The target is an ArsR family transcriptional regulator from Alphaproteobacteria.

Target sequence: MAPILKSFAALSDETRMSIVDQLIAKGELPAGDLAPGAGISAPAISRHLKVLREAGLVTQRADGTKRLYSARPEGLRMIAEWTQSRRAFWEGGLDRLETALMEDDT

Starting binder sequence: SAEDVIALVLILEKMIKKGASDEEVLMMFFIVKINLFVEYGNDFMKDIRKIEKDFKNGDKKKARKDLKKLVKKLKKKAKQ

Structure prediction before any mutation:
Amino acid sequence: MAPILKSFAALSDETRMSIVDQLIAKGELPAGDLAPGAGISAPAISRHLKVLREAGLVTQRADGTKRLYSARPEGLRMIAEWTQSRRAFWEGGLDRLETALMEDDT
Amino acid sequence: SAEDVIALVLILEKMIKKGASDEEVLMMFFIVKINLFVEYGNDFMKDIRKIEKDFKNGDKKKARKDLKKLVKKLKKKAKQ
């Protein structure tokens, strides 16, 4: 299995990106605190959290009868390292854009 | 590494300067946030989220200025 592909597949959804964004900004949260945005129901949030958890991007901790979720640094590190390894690609893309803009200079 | 994160923040600033689409810029904001979180935890999350909010509000000049300030903060952190 290609773990990095599973991570990108899990993040190829606006709701799941928003969940990860909220967890890295706010820390550990119950599912109920993640739902209030664009009218997402509690069962729908649970499904998204399951996908993120199975991809290793989010971890779950039991606190009595409640479940608390947090961003999992180890899973996110794989994405971070992948994007860092592409640094020359990102820098090369900027150089090509800069050349095109200089020809159009607005 | 700290140097790689700084480079990604500078790339984001230049994408805004050169008029990359909002969708591309917002995706790069997400990539930068993941990198900041992995390297520094929550130390810079307020900074980057405020900059992203200013970008979404159309304040691109302010967002670029504050990205450059964030680079300076990151360089200081890397020297500690």

Every structure we discuss is predicted, and every effect on binding is computed from those models rather than measured.

## Step 1: Positions 45 and 49

We begin with p.Met45Gly and p.Arg49Glu in the binder's third helix. Met45 rests on target Ile24, while Arg49 touches target Ala25 and forms a salt bridge with target Asp21. The prediction hardly moves, so the starting design remains our reference, the best so far. Glycine holds no steady contact and glutamate only grazes Ala25, suggesting that the original contacts contribute little here.

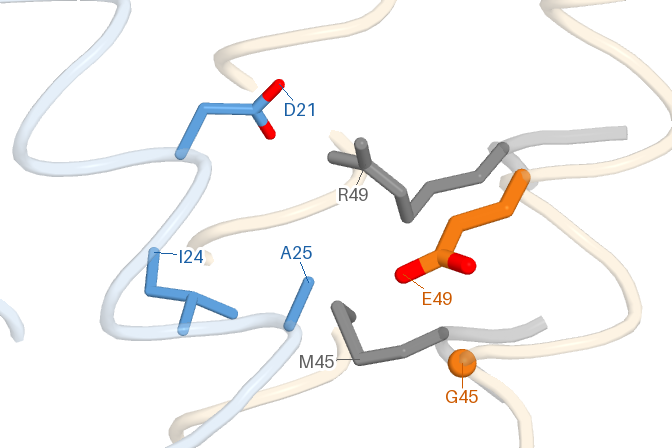
The changes p.Met45Gly and p.Arg49Glu, with old side chains in gray, new in orange, and target Asp21, Ile24 and Ala25 in blue. In every panel, a dashed line is a polar contact in that particular model; the text goes by what most predictions agree on, which may be fewer bonds.

## Step 2: Position 30

In the second helix, p.Phe30Ile replaces a ring lying against target Leu11, Met17, Val20 and Asp21. The variant underperforms in silico. It cannot be placed reliably on the target, so we have no new contacts to read. Isoleucine is hydrophobic too, but perhaps too short to cover this patch.

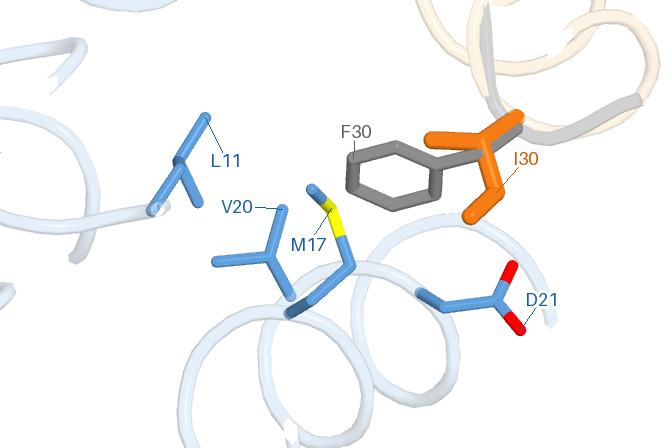
The change p.Phe30Ile beside target Leu11, Met17, Val20 and Asp21.

## Step 3: Position 14

Now to the first helix, where p.Lys14Arg alters a residue touching target Leu94. The score is essentially level, and the reference stays. Arginine touches the same leucine, so these two long, positive side chains appear to do the same job.

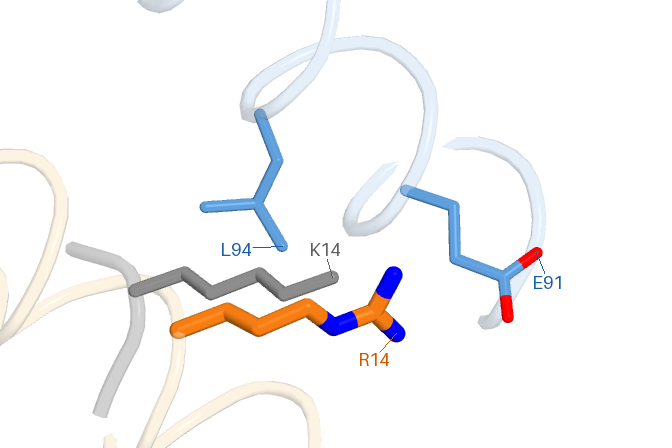
The change p.Lys14Arg near target Glu91 and Leu94.

## Step 4: Position 42

With p.Asn42Arg, we replace a third-helix residue that only brushes target Ile24. The result is a large predicted gain, and this becomes the reference. Arginine settles against Gly27 in a target loop. Its longer reach probably helps, although that contact alone hardly explains so large an effect.

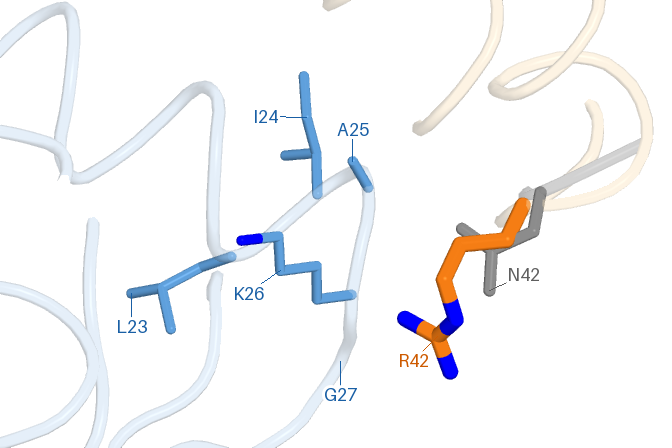
The change p.Asn42Arg alongside target Leu23 through Gly27.

## Step 5: Positions 30, 31, 42 and 49

Here p.Phe30Leu, p.Ile31Gln, p.Arg42Trp and p.Arg49Lys arrive together. On the target, the phenylalanine covers Leu11, Met17 and Val20, and the isoleucine meets Thr83 and Trp90. Binder Arg42 touches target Gly27, and binder Arg49 engages target Asp21 and Ala25. This is a far poorer predicted binder, with no dependable placement. Weakened hydrophobic packing is a plausible cause, but we cannot single out a change.

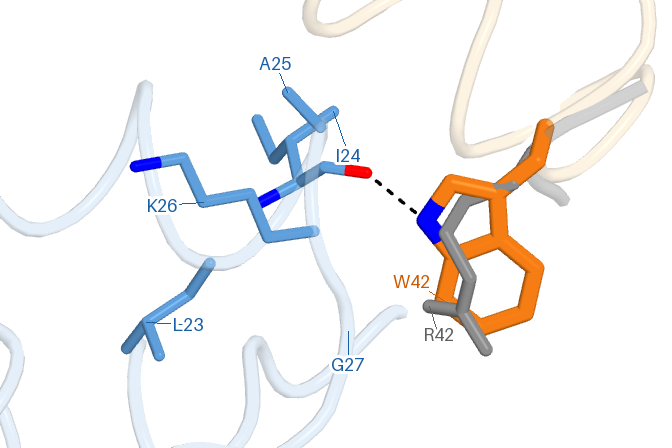
The change p.Arg42Trp alongside target Leu23 through Gly27.

## Step 6: Positions 4 and 30

Next come p.Asp4Phe and p.Phe30Ile. The first-helix aspartate touches target Gln84 and pairs with target Arg87, while the ring covers target Leu11, Met17 and Val20. We see a large predicted loss, and no trustworthy complex. The isoleucine was already unfavorable alone, and removing a salt bridge may add to the damage.

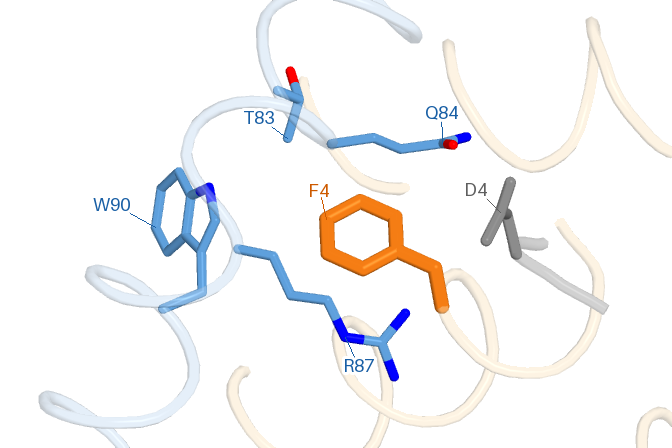
The change p.Asp4Phe near target Thr83, Gln84, Arg87 and Trp90.

## Step 7: Positions 4 and 28

Consider p.Asp4Glu with p.Met28Phe. The aspartate engages target Gln84 and Arg87, and the second-helix methionine just skims target Trp90. The pair outperforms the reference in silico and is carried forward. Glutamate preserves both the Gln84 contact and the Arg87 salt bridge, while phenylalanine now leans on Trp90. Packing between aromatic side chains is an attractive explanation, though the longer acid may contribute too.

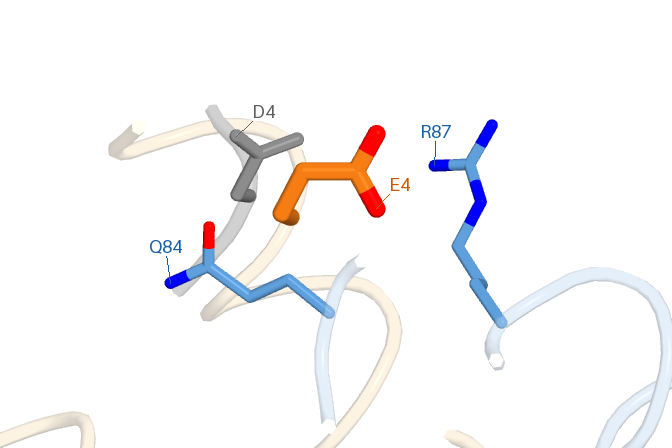
The change p.Asp4Glu with target Gln84 and Arg87.

## Step 8: Positions 27, 30, 31 and 45

This step combines p.Met27Ile, p.Phe30Lys, p.Ile31Leu and p.Met45Arg. In that order, the old residues touch target Met17; Leu11, Met17 and Val20; Thr83; and Ile24 and Ala25. By the score, the combination is far inferior.

The new isoleucine loses steady contact, and the lysine retains only target Met17. The leucine adds target Trp90 and the arginine hydrogen-bonds to the backbone of target Ala25, but binder Asn35 loses its hydrogen bond to target Thr83. Putting a charge on a hydrophobic patch is a likely culprit, though it is not isolated here.

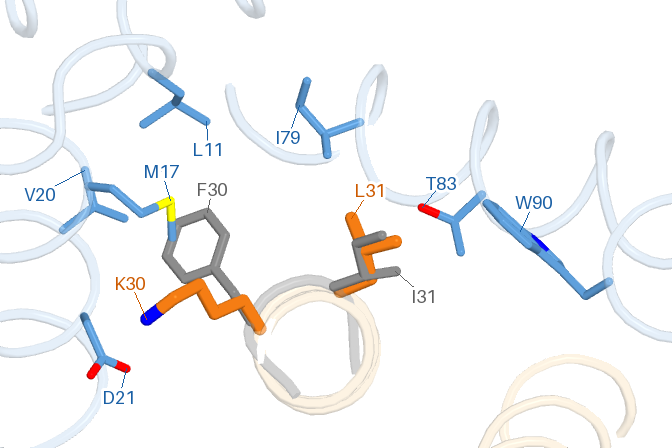
The changes p.Phe30Lys and p.Ile31Leu among target Leu11, Met17, Val20, Thr83 and Trp90.

## Step 9: Positions 14 and 37

Now p.Lys14Arg accompanies p.Phe37Leu. The lysine touches target Leu94, and the second-helix ring sits among target Ile24, Ala71, Pro73 and Leu76. The predicted loss is large. Arginine keeps Leu94, but the smaller leucine gives up Ala71 and Leu76. Binder Arg49 also loses its salt bridge, and binder Arg42 trades packing on target Ile24 and Ala25 for hydrogen bonds to their backbone. The effect seems to spread beyond the ring's own site.

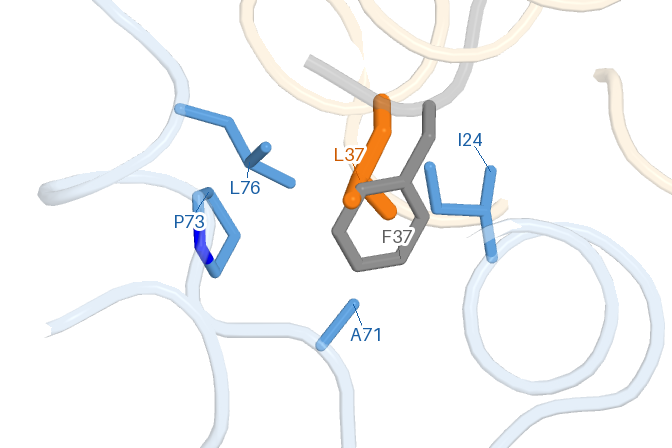
The change p.Phe37Leu among target Ile24, Ala71, Pro73 and Leu76.

## Step 10: Position 37

What about p.Phe37Leu alone, taking that same ring away from target Ile24, Ala71, Pro73 and Leu76? It is a poorer predicted binder than the reference. Leucine again reaches only Ile24 and Pro73, with the same shifts nearby, so the ring appears useful in these surroundings. The contacts do not explain why the previous step's loss is larger.

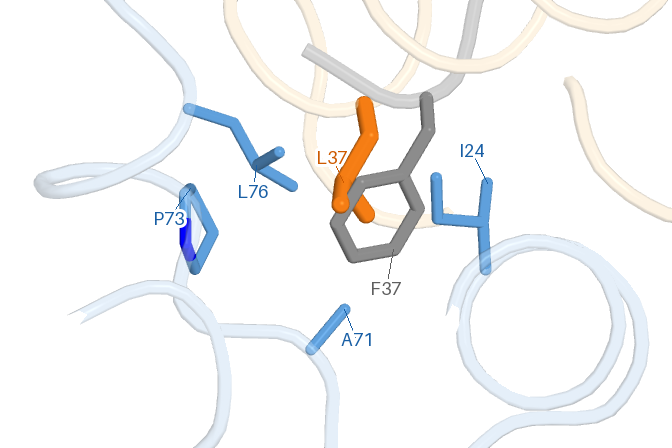
The change p.Phe37Leu with target Ile24, Ala71, Pro73 and Leu76.

## Step 11: Position 4

The change p.Glu4Thr replaces the acid that touches target Gln84 and pairs with target Arg87. This design underperforms heavily in silico. Threonine keeps Gln84 but, being neutral, cannot form the salt bridge. Farther away, binder Lys14 leaves target Leu94, binder Lys18 loses its bridge to target Glu98, and binder Asn35 loses its bond to target Thr83. The acid may therefore help position the whole binder.

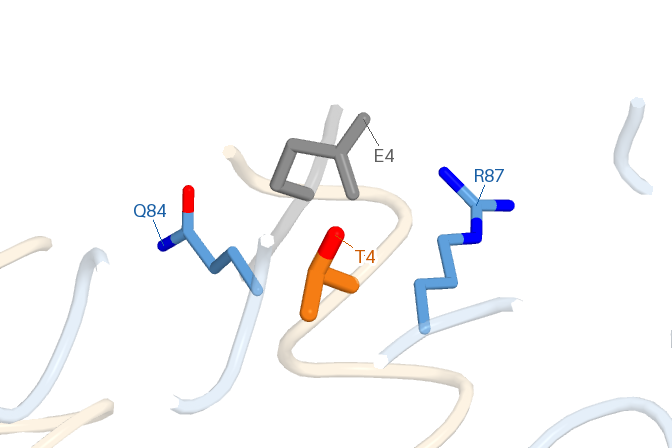
The change p.Glu4Thr beside target Gln84 and Arg87.

## Step 12: Positions 14 and 46

Here we have p.Lys14Arg and p.Lys46Pro. The first lysine touches target Leu94, while the second, in the third helix, has no lasting target contact. It is a computed tie, and we keep the reference. Neither new residue holds a steady contact, though binder Arg42 picks up target Lys26. Proline often disrupts helices, yet the model seems to tolerate it here.

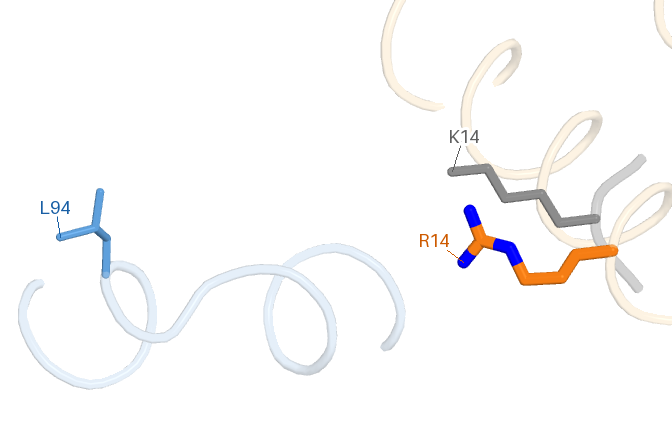
The change p.Lys14Arg near target Leu94.

## Step 13: Positions 4, 28, 45 and 54

Two reversions, p.Glu4Asp and p.Phe28Met, join p.Met45Ile and p.Asp54Glu. On the target, the old glutamate engages Gln84 and Arg87, the ring Trp90, and the methionine Ile24 and Ala25; binder Asp54 has no steady partner. The set is inferior by the score. Binder positions 4 and 45 keep their contacts and 54 still has none, but 28 lets go of Trp90 and binder Arg42 leaves Ala25. This fits a useful role for the ring without proving it.

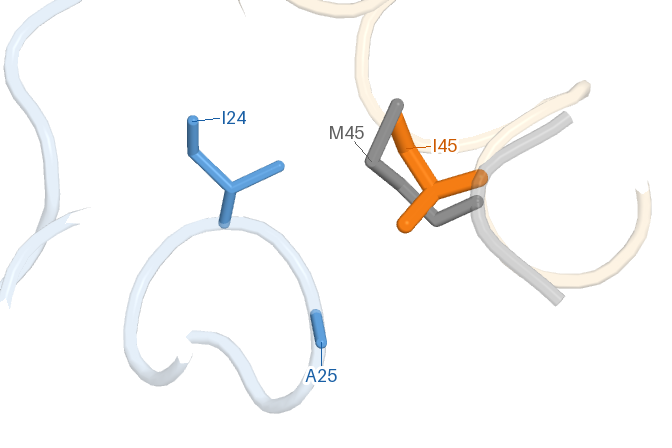
The change p.Met45Ile against target Ile24 and Ala25.

## Step 14: Position 34

In the second helix, p.Ile34Met alters a residue seated on target Leu76 and Ile79. The outcome is a predicted loss. Methionine keeps both partners and adds target Ala80, so the contacts do not explain it. Possibly the stiffer, branched isoleucine fits more snugly.

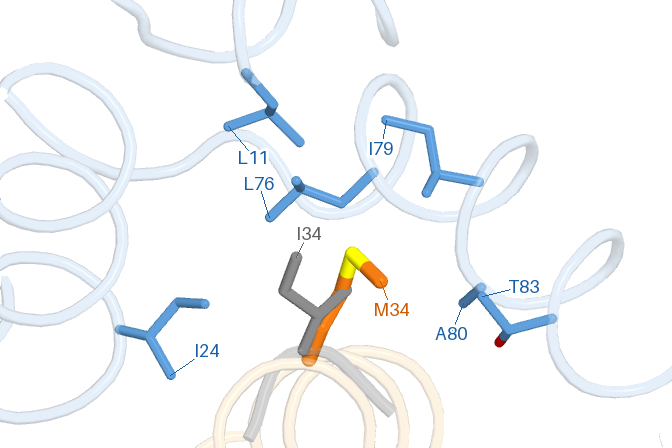
The change p.Ile34Met among target residues including Leu76, Ile79 and Ala80.

## Step 15: Position 30

Now p.Phe30Leu appears alone, at the ring covering target Leu11, Met17 and Val20. We get a much poorer predicted binder. Leucine touches target Met17 and Asp21 but misses Leu11 and Val20. As with isoleucine, hydrophobic character seems insufficient without the ring's size and shape.

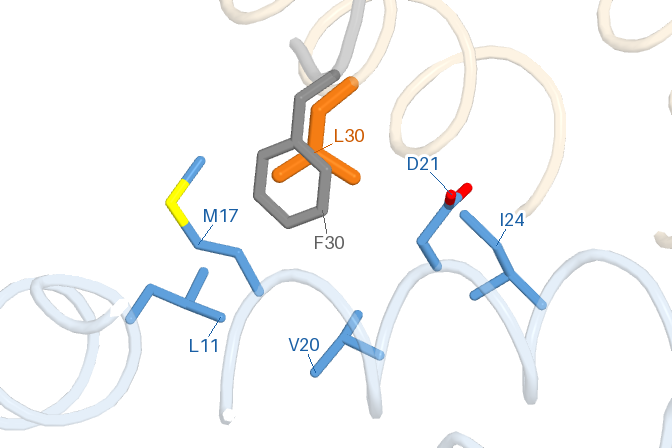
The change p.Phe30Leu near target Leu11, Met17, Val20, Asp21 and Ile24.

## Step 16: Positions 30 and 34

Take p.Phe30Pro with p.Ile34Met. The ring lies on target Leu11, Met17 and Val20, and the isoleucine on target Leu76 and Ile79. In silico, the pair underperforms by a wide margin, and no reliable arrangement emerges. Proline removes the ring and may distort the second helix, on top of a methionine already unfavorable alone.

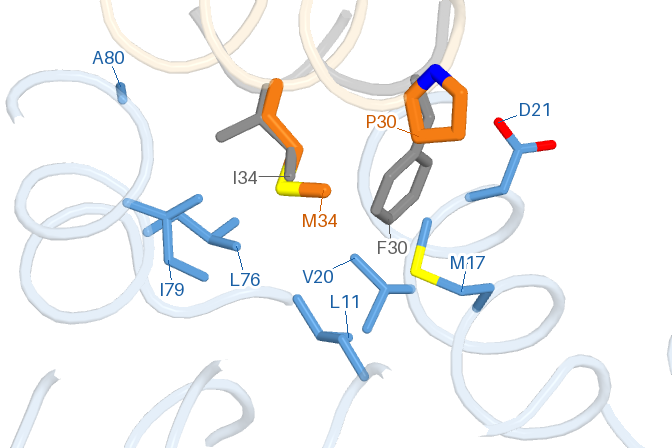
The changes p.Phe30Pro and p.Ile34Met with target Leu11, Met17, Val20, Leu76 and Ile79.

## Step 17: Positions 14, 37, 45 and 49

This step brings together p.Lys14Arg, p.Phe37Leu, p.Met45Ile and p.Arg49Val. On the target, the lysine touches Leu94; the ring Ile24, Ala71, Pro73 and Leu76; the methionine Ile24 and Ala25; and the arginine Asp21 and Ala25. The combination is superior by the score and becomes the reference.

The new arginine keeps target Leu94, leucine keeps Ile24 and Pro73, isoleucine keeps Ile24 and Ala25, and valine keeps Ala25 without the salt bridge. Binder Ile34 gains target Ala80, binder Val38 gains target Pro73, and binder Arg42 now hydrogen-bonds to the backbone of target Ile24. So a leucine that is unfavorable alone is accommodated in this company. Perhaps the more compact side chains settle together, but no single change can take the credit.

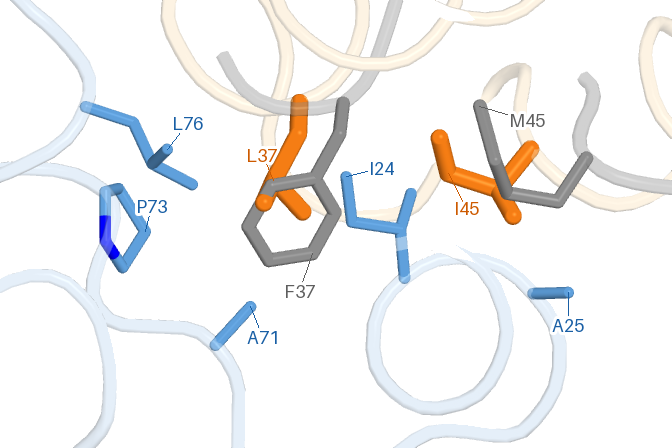
The changes p.Phe37Leu and p.Met45Ile among target Ile24, Ala25, Ala71, Pro73 and Leu76.

## What the predictions favor

The design from step 17 is the best overall, and a far better predicted binder than the start. It carries p.Asp4Glu, p.Lys14Arg, p.Met28Phe, p.Phe37Leu, p.Asn42Arg, p.Met45Ile and p.Arg49Val.

Final binder sequence: SAEEVIALVLILERMIKKGASDEEVLMFFFIVKINLLVEYGRDFIKDIVKIEKDFKNGDKKKARKDLKKLVKKLKKKAKQ

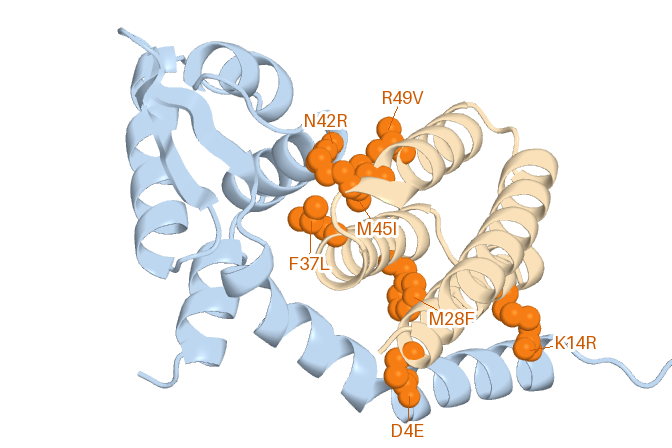
The whole final complex, with the target in pale blue, the binder in pale orange, and side chains that differ from the start as orange spheres.

The predictions favor a hydrophobic second helix at the center of the interface. Binder Phe30 lies over target Met17 and Val20, and every design replacing it scores lower. Binder position 34 prefers isoleucine to methionine against target Leu76 and Ile79, and a ring at 28 probably helps against target Trp90. Binder Ile11, Asn35 and Val38 also make contacts, but their preferences are untested.

Around that center, the models favor an acid at binder position 4, facing target Arg87, and arginine at 42, reaching the backbone of target Ile24 and Ala25. Binder position 14 generally accepts lysine or arginine, and 45 and 49 appear tolerant.

They argue against shrinking or charging binder position 30, neutralizing position 4, or putting leucine at 37 on its own. That leucine is favored only in the combination that also brings Arg14, Ile45 and Val49 to the binder.